Designing a minibinder against bacterial FabG

A tyrosine set beside a glutamate on a helix was the most distinctive residue of this site on FabG, the bacterial 3-oxoacyl-(acyl-carrier-protein) reductase. The site also included a β-strand and several nonpolar helical residues. Every structure and binding outcome described here was computed, not measured.

Target sequence: MNIGSIVGLMGGVGQINYSASKAGLVGLTKSLAREYGSKGITANLVAPGFIETAMTDVLSEERKKEYLSGIPLRRFGTPEDIAGVVSFLLSPEASYVTGDVINVSGGLYM

Starting minibinder, 79 residues: EEVVPLRPEDLDPSGTRYTIEKRGADGSVVAAIALNGVYAVLRAKSPKNRRLLKAAAKEASPFIKPLAKKAKKKKKKKQ

The predicted pose of the binder on its target:
């Protein structure tokens, strides 16, 4: 997997498509939480930041430093970082969590 | 009876939009809907609410196929 796949995953025209998709899903998630909460259904949104997948040859050290400067935790996230949060939201321990947006971004998004 | 936790490989960052329907150890039914790397995560506490979960998931993502256990290959709309 390369950087092009990661960029495509985050949106076709850079961050504009990603931001529009996220904003639409925030509204829908909160509406679903309101509509279905009494039926025992929770709905939450997980918004990843920059996730390291197969980024070996496409990022120079200069470009990597550029991305990391915007991330308080100073590292890319991993699929495991996202999976852990999703697993928690799907567990009984998260049964009172609904209608929320959880940025899993190392602080890139606030 | 069987717990089916989401694993990192269940989250495909390659730009494929899909849904995951799994059963939790408590009999809950869960779904995840991905669009451009953002995940809507829905959980129904009781399996009797499976139809409501699917309806909610369908409302969440009209351009993503309905919850199905065969959402493996999907023609890409945009990449």
């Amino acid at each position: 997997m390369n950087i092009g796949s990661i960029v495509g995953l985050m949106g076709g025209v850079g961050q504009i498509n990603y931001s529009a998709s996220k904003a639409g899903l925030v509204g829908l998630t909160k509406s679903l939480a309101r509509e279905y909460g009494s039926k025992g259904i929770t709905a939450n949104l997980v918004a990843p930041g920059f996730i390291e997948t197969a980024m070996t040859d496409v990022l120079s050290e200069e470009r990597k430093k550029e991305y990391l400067s915007g991330i308080p935790l100073r590292r890319f996230g991993t699929p495991e970082d996202i999976a852990g949060v999703v697993s928690f939201l799907l567990s009984p321990e998260a049964s009172y969590v609904t209608g929320d947006v959880i940025n899993v971004s190392g602080g890139l998004y606030m | 009876e069987e717990v089916v936790p989401l694993r990192p490989e269940d989250l495909d960052p390659s730009g494929t939009r899909y849904t995951i329907e799994k059963r939790g150890a408590d009999g809950s039914v869960v779904a995840a809907i991905a669009l451009n790397g953002v995940y809507a995560v829905l959980r129904a506490k009781s399996p009797k609410n499976r139809r409501l979960l699917k309806a909610a998931a369908k409302e969440a993502s009209p351009f993503i196929k309905p919850l199905a256990k065969k959402a493996k290959k999907k023609k890409k709309k945009k990449q």

In the starting model, the binder's third strand paired with the target's strand, with binder Tyr39, Val41 and Arg43 making backbone hydrogen bonds to target Val46, Asn44 and Thr42. The binder's helix lay against target Leu28, Tyr36 and Lys39. Each candidate was made from the best design so far, called the baseline, and compared with it. All mutations were in the binder.

Candidate 1. Glu59 to Tyr, in the helix, performed about as well as the baseline in silico. The glutamate had hydrogen-bonded to target Tyr36 while sitting near the like charge of target Glu35. Tyrosine removed that charge, but its model gave no reliable binding pose, so its contacts could not be interpreted. The baseline stayed.

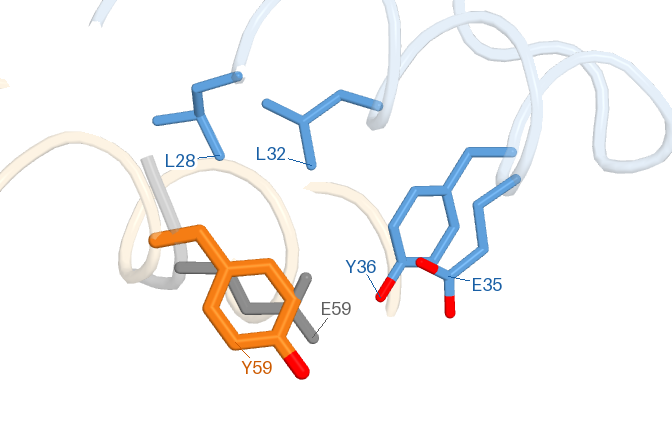
Glu59 to Tyr near target Leu28, Leu32, Glu35 and Tyr36, with the old side chain gray, the new one orange and target residues blue. Throughout, dashed lines are the polar contacts of just the one model drawn; the text goes by what most predictions agree on, which may be fewer bonds.

Candidate 2. Tyr39 to Leu, in the third strand, made no clear difference in silico. Leucine kept the backbone hydrogen bond to target Val46 but lost the ring's contacts with target Pro48 and Ile82. This suggested that the ring was dispensable so long as the strands remained paired. The mutation was not adopted.

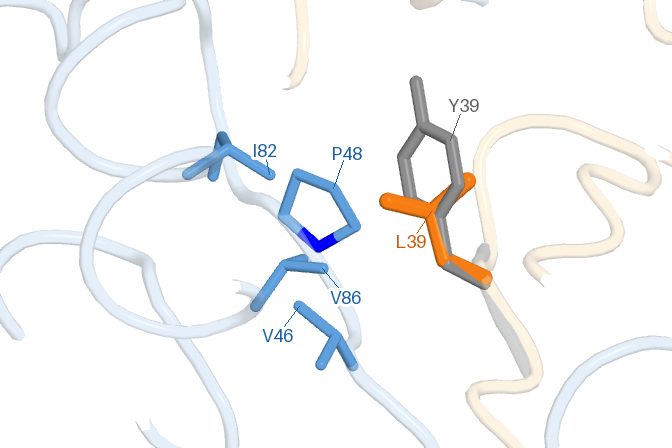
Tyr39 to Leu beside target Val46, Pro48, Ile82 and Val86.

Candidate 3. Arg7 to Met, Asn36 to Leu and Leu52 to Glu together matched the baseline in silico. Loop position 7 had no lasting target contact in either form. Leu36, also in a loop, gave up asparagine's hydrogen bond to target Ser21 and only grazed the surface. In the helix, Glu52 kept contact with target Lys39 and traded Tyr36 for Ile41. The pose shifted, and new contacts elsewhere may have offset the losses. None of these mutations was kept.

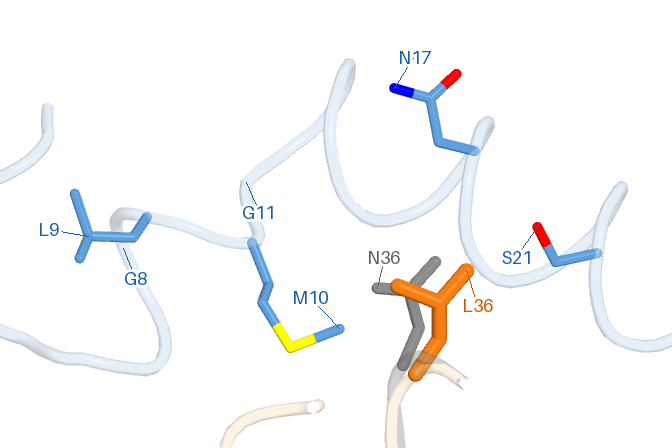
Asn36 to Leu with target Gly8, Leu9, Met10, Gly11, Asn17 and Ser21.

Candidate 4. With Pro8 to Asp, Pro13 to Ala and Leu53 to Ile, performance in silico was again about level. Loop residue Pro8 had rested on target Pro79, Glu80 and Ala83, whereas aspartate found no steady partner. Position 13 lost a glancing contact, and helix position 53 brushed target Ile41 before and after. The binder shifted without a clear penalty, so the Pro8 patch appeared inessential. The baseline was unchanged.

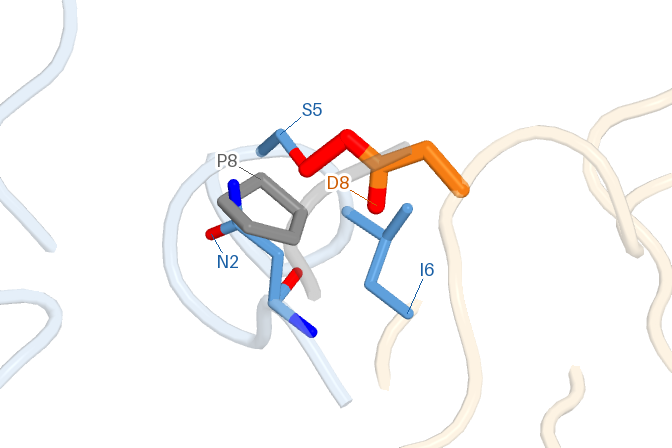
Pro8 to Asp, with the old binder superimposed on the new pose and target Asn2, Ser5 and Ile6 drawn.

Candidate 5. Leu52 to Asp, Glu59 to Lys and Ala71 to Leu, all in the helix, outperformed the baseline in silico. Lys59 replaced the like-charge pairing with a salt bridge to target Glu35 and also lay against target Leu32. Lysine suited such a spot, having a nonpolar stem and a positive tip. Asp52 retained contacts with target Tyr36 and Lys39, and Leu71 made no steady contact. The charge reversal was the likeliest explanation, although it was not tested alone. All three mutations entered the baseline.

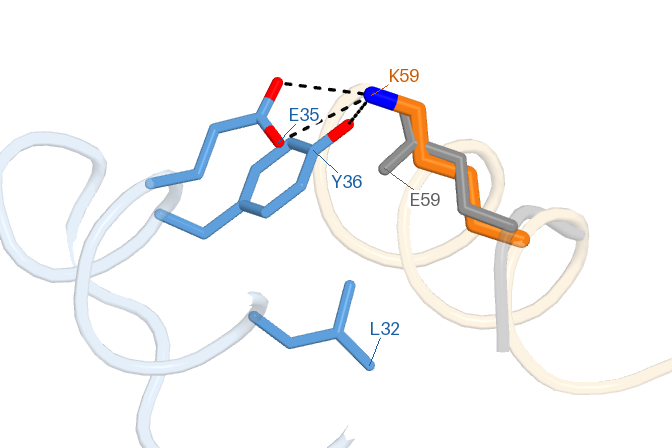
Glu59 to Lys beside target Leu32, Glu35 and Tyr36.

Candidate 6. The combination of Pro13 to Ala, Val41 to His and Leu42 to Asn underperformed in silico. Val41 had paired with target Asn44 through its backbone while its side chain met target Val86, Leu89 and Leu90. Leu42 had lightly touched target Leu32 and Ala43, among others, and Pro13 had been clear of the target. The candidate had no dependable pose. Placing polar residues against this largely nonpolar surface was a plausible cause, but the effects could not be separated. It was discarded.

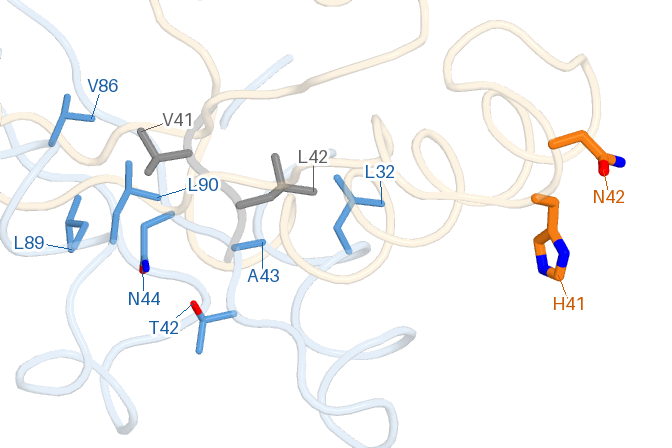
Val41 to His and Leu42 to Asn, overlaid on the earlier pose, with target Leu32, Thr42, Ala43, Asn44, Val86, Leu89 and Leu90.

Candidate 7. Leu6 to His, Val38 to Tyr and Leu42 to Val also underperformed in silico. Loop residue Leu6 had covered target Val86 and Leu90, strand residue Val38 had nestled among target Tyr18, Leu25 and Leu45, and Leu42 had made only light contacts. Tyrosine may have been too bulky, or histidine too polar, but the uncertain pose left both ideas unconfirmed. The baseline stood.

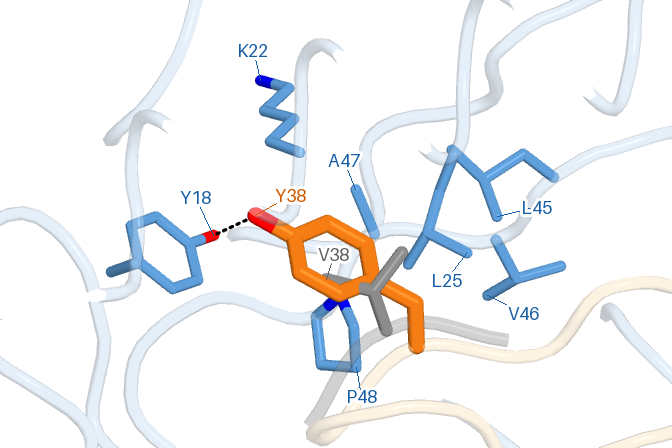
Val38 to Tyr among target Tyr18, Lys22, Leu25, Leu45, Val46, Ala47 and Pro48.

Candidate 8. Tyr39 to Glu, on its own, underperformed the baseline in silico. Tyrosine had paired with target Val46 and leaned on target Pro48 and Ile82, while the glutamate version could not be placed with confidence. Since leucine had been tolerated here, the likely problem was a charge in nonpolar surroundings, more than the missing ring. Tyr39 was retained.

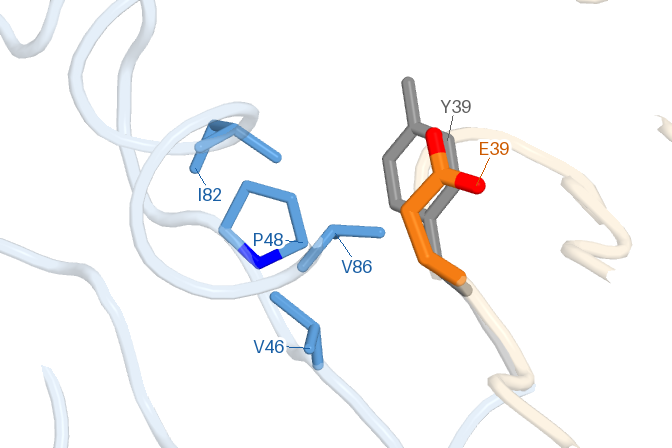
Tyr39 to Glu near target Val46, Pro48, Ile82 and Val86.

Candidate 9. Val4 to Pro left performance in silico essentially unchanged. Neither residue made lasting contact with the target from this loop near the N-terminus, which fitted the neutral result. The baseline kept its valine.

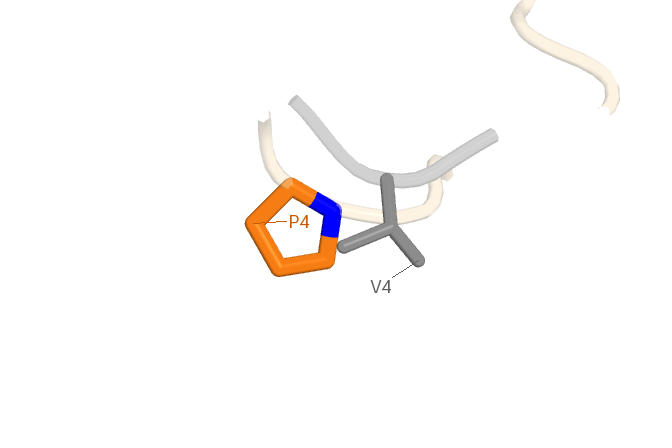
Val4 to Pro, with the old binder superimposed on the new pose and no target residue near enough to draw.

Candidate 10. A design carrying Ala40 to Val and Lys75 to Glu outperformed the baseline in silico. In the third strand, alanine had only skimmed target Asn44 and Leu45, whereas valine reached target Leu25. Nearby, binder Leu42 settled against target Ala43. Helix position 75 had no steady contact before or after. Valine's added nonpolar bulk and its preference for strands offered the more direct explanation, though the glutamate may have contributed. Both mutations were carried forward.

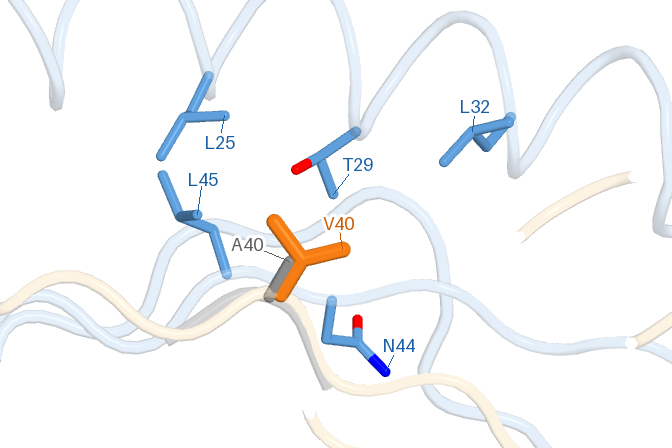
Ala40 to Val with target Leu25, Thr29, Leu32, Asn44 and Leu45.

Candidate 11. Pro62 to Arg, in the helix, outperformed the baseline in silico. Neither residue held a contact with the target, yet binder Phe63 now met target Gly24, Ile64 met target Leu25, and Leu35 met target Ser21. Binder Lys59 lost a contact with target Tyr36. Proline lacks the backbone NH needed for helical hydrogen bonding, so removing it may have let the helix seat its neighboring side chains better. This became the baseline.

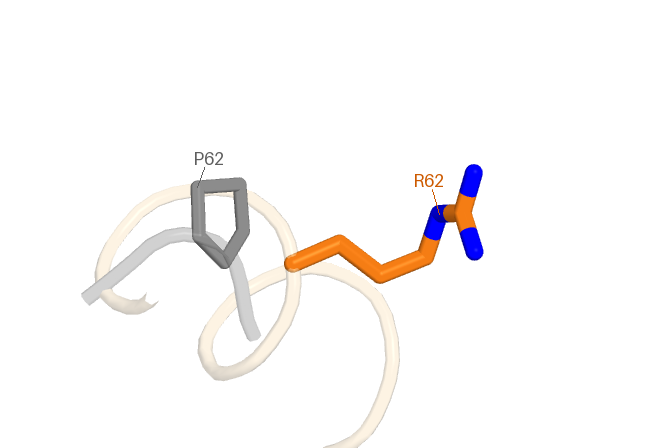
Pro62 to Arg, with no target residue close enough to be shown.

Candidate 12. Ser14 to Asn with Ala55 to Lys neither outperformed nor underperformed in silico. Loop position 14 stayed off the target. In the helix, lysine rested on target Tyr36 as alanine had, and its extra length and charge found no new partner. Neither mutation was taken up.

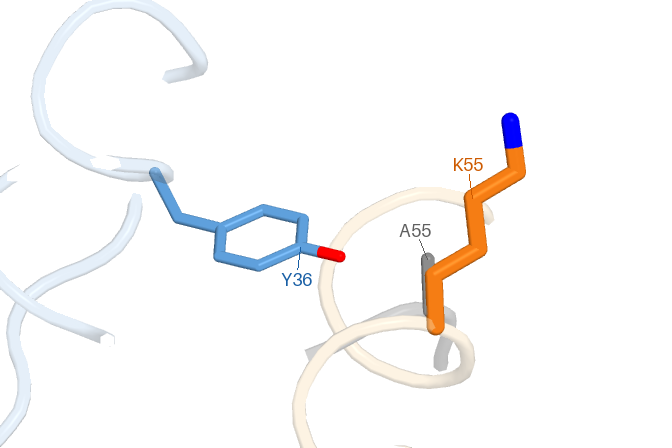
Ala55 to Lys beside target Tyr36.

Candidate 13. Tyr39 to Arg, Ala44 to Tyr and Glu75 to Leu underperformed by a wide margin in silico. Arg39 kept the backbone bond to target Val46 but lost contact with Pro48, and placed a charge where glutamate had fared poorly. At the end of the strand, Tyr44 pressed on target Ile41, which alanine had only brushed, and binder Asp52 lost its contact there while gaining a salt bridge to target Lys39. Leu75 reached target Asn17. The charge at 39 or crowding at 44 could have outweighed the new contacts. The candidate was dropped.

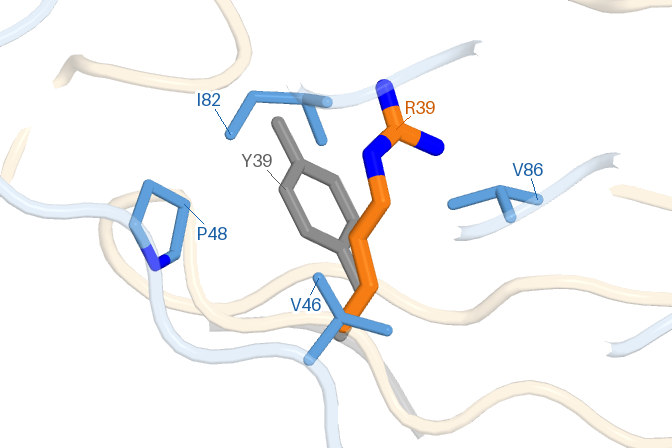
Tyr39 to Arg near target Val46, Pro48, Ile82 and Val86.

Candidate 14. Together, Val4 to Pro, Val38 to Leu and Tyr39 to Leu outperformed the baseline in silico. Leu38 kept valine's contacts with target Tyr18, Lys22, Leu25, Leu45 and Ala47 and extended to Ser21. Leu39 preserved the backbone bond to target Val46 while giving up Pro48, and Pro4 remained clear of the target. The mutations at 4 and 39 had each been neutral on earlier baselines, which pointed to a fuller fit at 38 without proving it. All three were adopted.

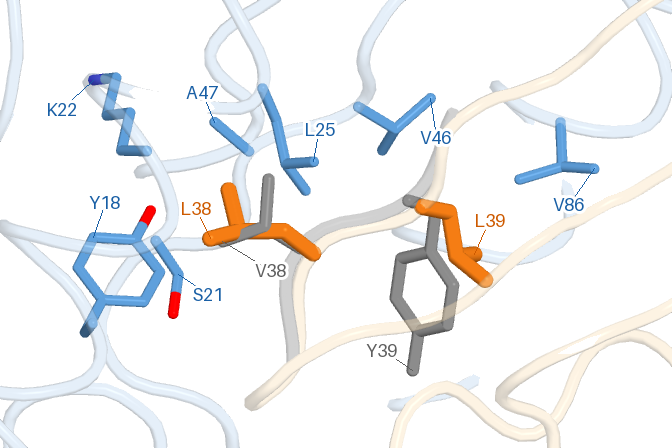
Val38 to Leu and Tyr39 to Leu with target Tyr18, Ser21, Lys22, Leu25, Val46, Ala47 and Val86.

Candidate 15. Ala44 to Leu paired with Lys59 to Gln greatly underperformed in silico. Glutamine hydrogen-bonded to target Glu35 and Tyr36, but lysine's salt bridge and its contact with target Leu32 were gone. Leu44 lay against target Ile41, and binder Asp52 again lost that contact, as it had with Tyr44. Either the lost charge pairing or the bulk at 44 could have been responsible. The baseline was retained.

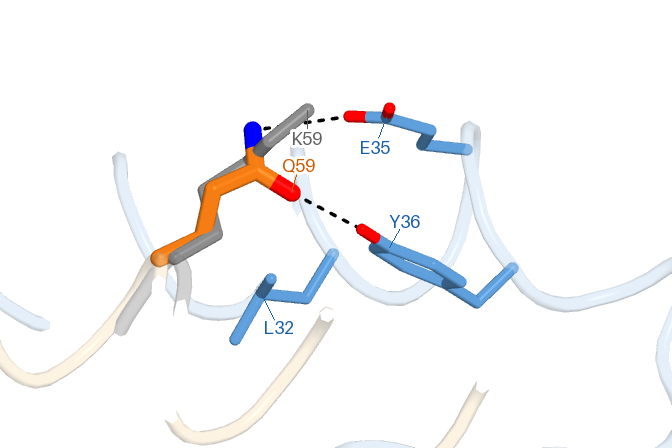
Lys59 to Gln beside target Leu32, Glu35 and Tyr36.

Candidate 16. Ile64 to Ala, in the helix, underperformed in silico. Isoleucine had lain across target Leu25 and Leu28, and alanine was too short to hold either. A new contact between binder Val3 and target Leu90 did not compensate. As a single mutation, this gave direct support for nonpolar bulk at 64, and isoleucine stayed.

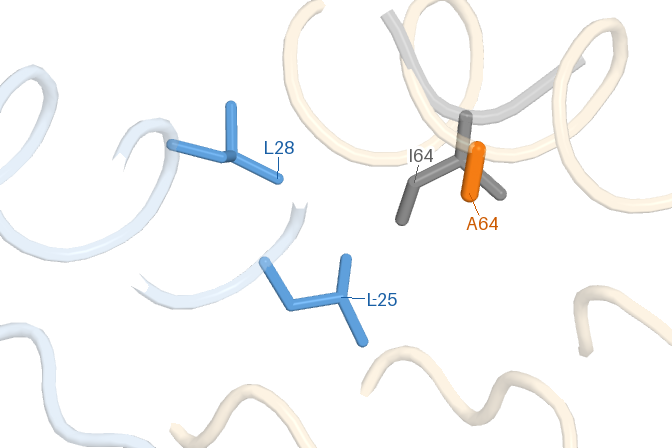
Ile64 to Ala near target Leu25 and Leu28.

Candidate 14 was the best design overall. It far outperformed the starting design in silico, and its interface was predicted with confidence. It differed from the start by Pro4, Leu38, Leu39, Val40, Asp52, Lys59, Arg62, Leu71 and Glu75. In its model, binder Leu71 also reached target Ser21, and Glu75 hydrogen-bonded to target Asn17.

Final sequence: EEVPPLRPEDLDPSGTRYTIEKRGADGSVVAAIALNGLLVVLRAKSPKNRRDLKAAAKKASRFIKPLAKKLKKKEKKKQ

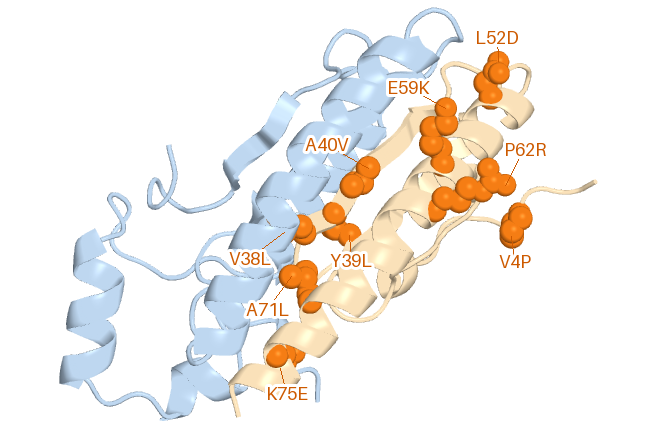
The final complex, with the target pale blue, the binder pale orange and side chains that differ from the start as orange spheres.

The predictions favored a binder that paired a strand with target Thr42, Asn44 and Val46 and covered the surrounding surface with nonpolar side chains. In the strand, this meant leucine at 38 among target Tyr18, Leu25 and Leu45, leucine or tyrosine at 39, valine at 40 against target Leu25, and valine at 41 against target Leu90. In the helix, they favored isoleucine at 64 over target Leu25 and Leu28, arginine in place of proline at 62, and lysine at 59 facing target Glu35.

The predictions argued against shrinking Ile64 or placing a charge, particularly glutamate, at 39. More tentatively, because these mutations came in combinations, they disfavored histidine at 6, tyrosine at 38, polar residues at 41 and 42, bulky residues at 44, and giving up the salt bridge at 59.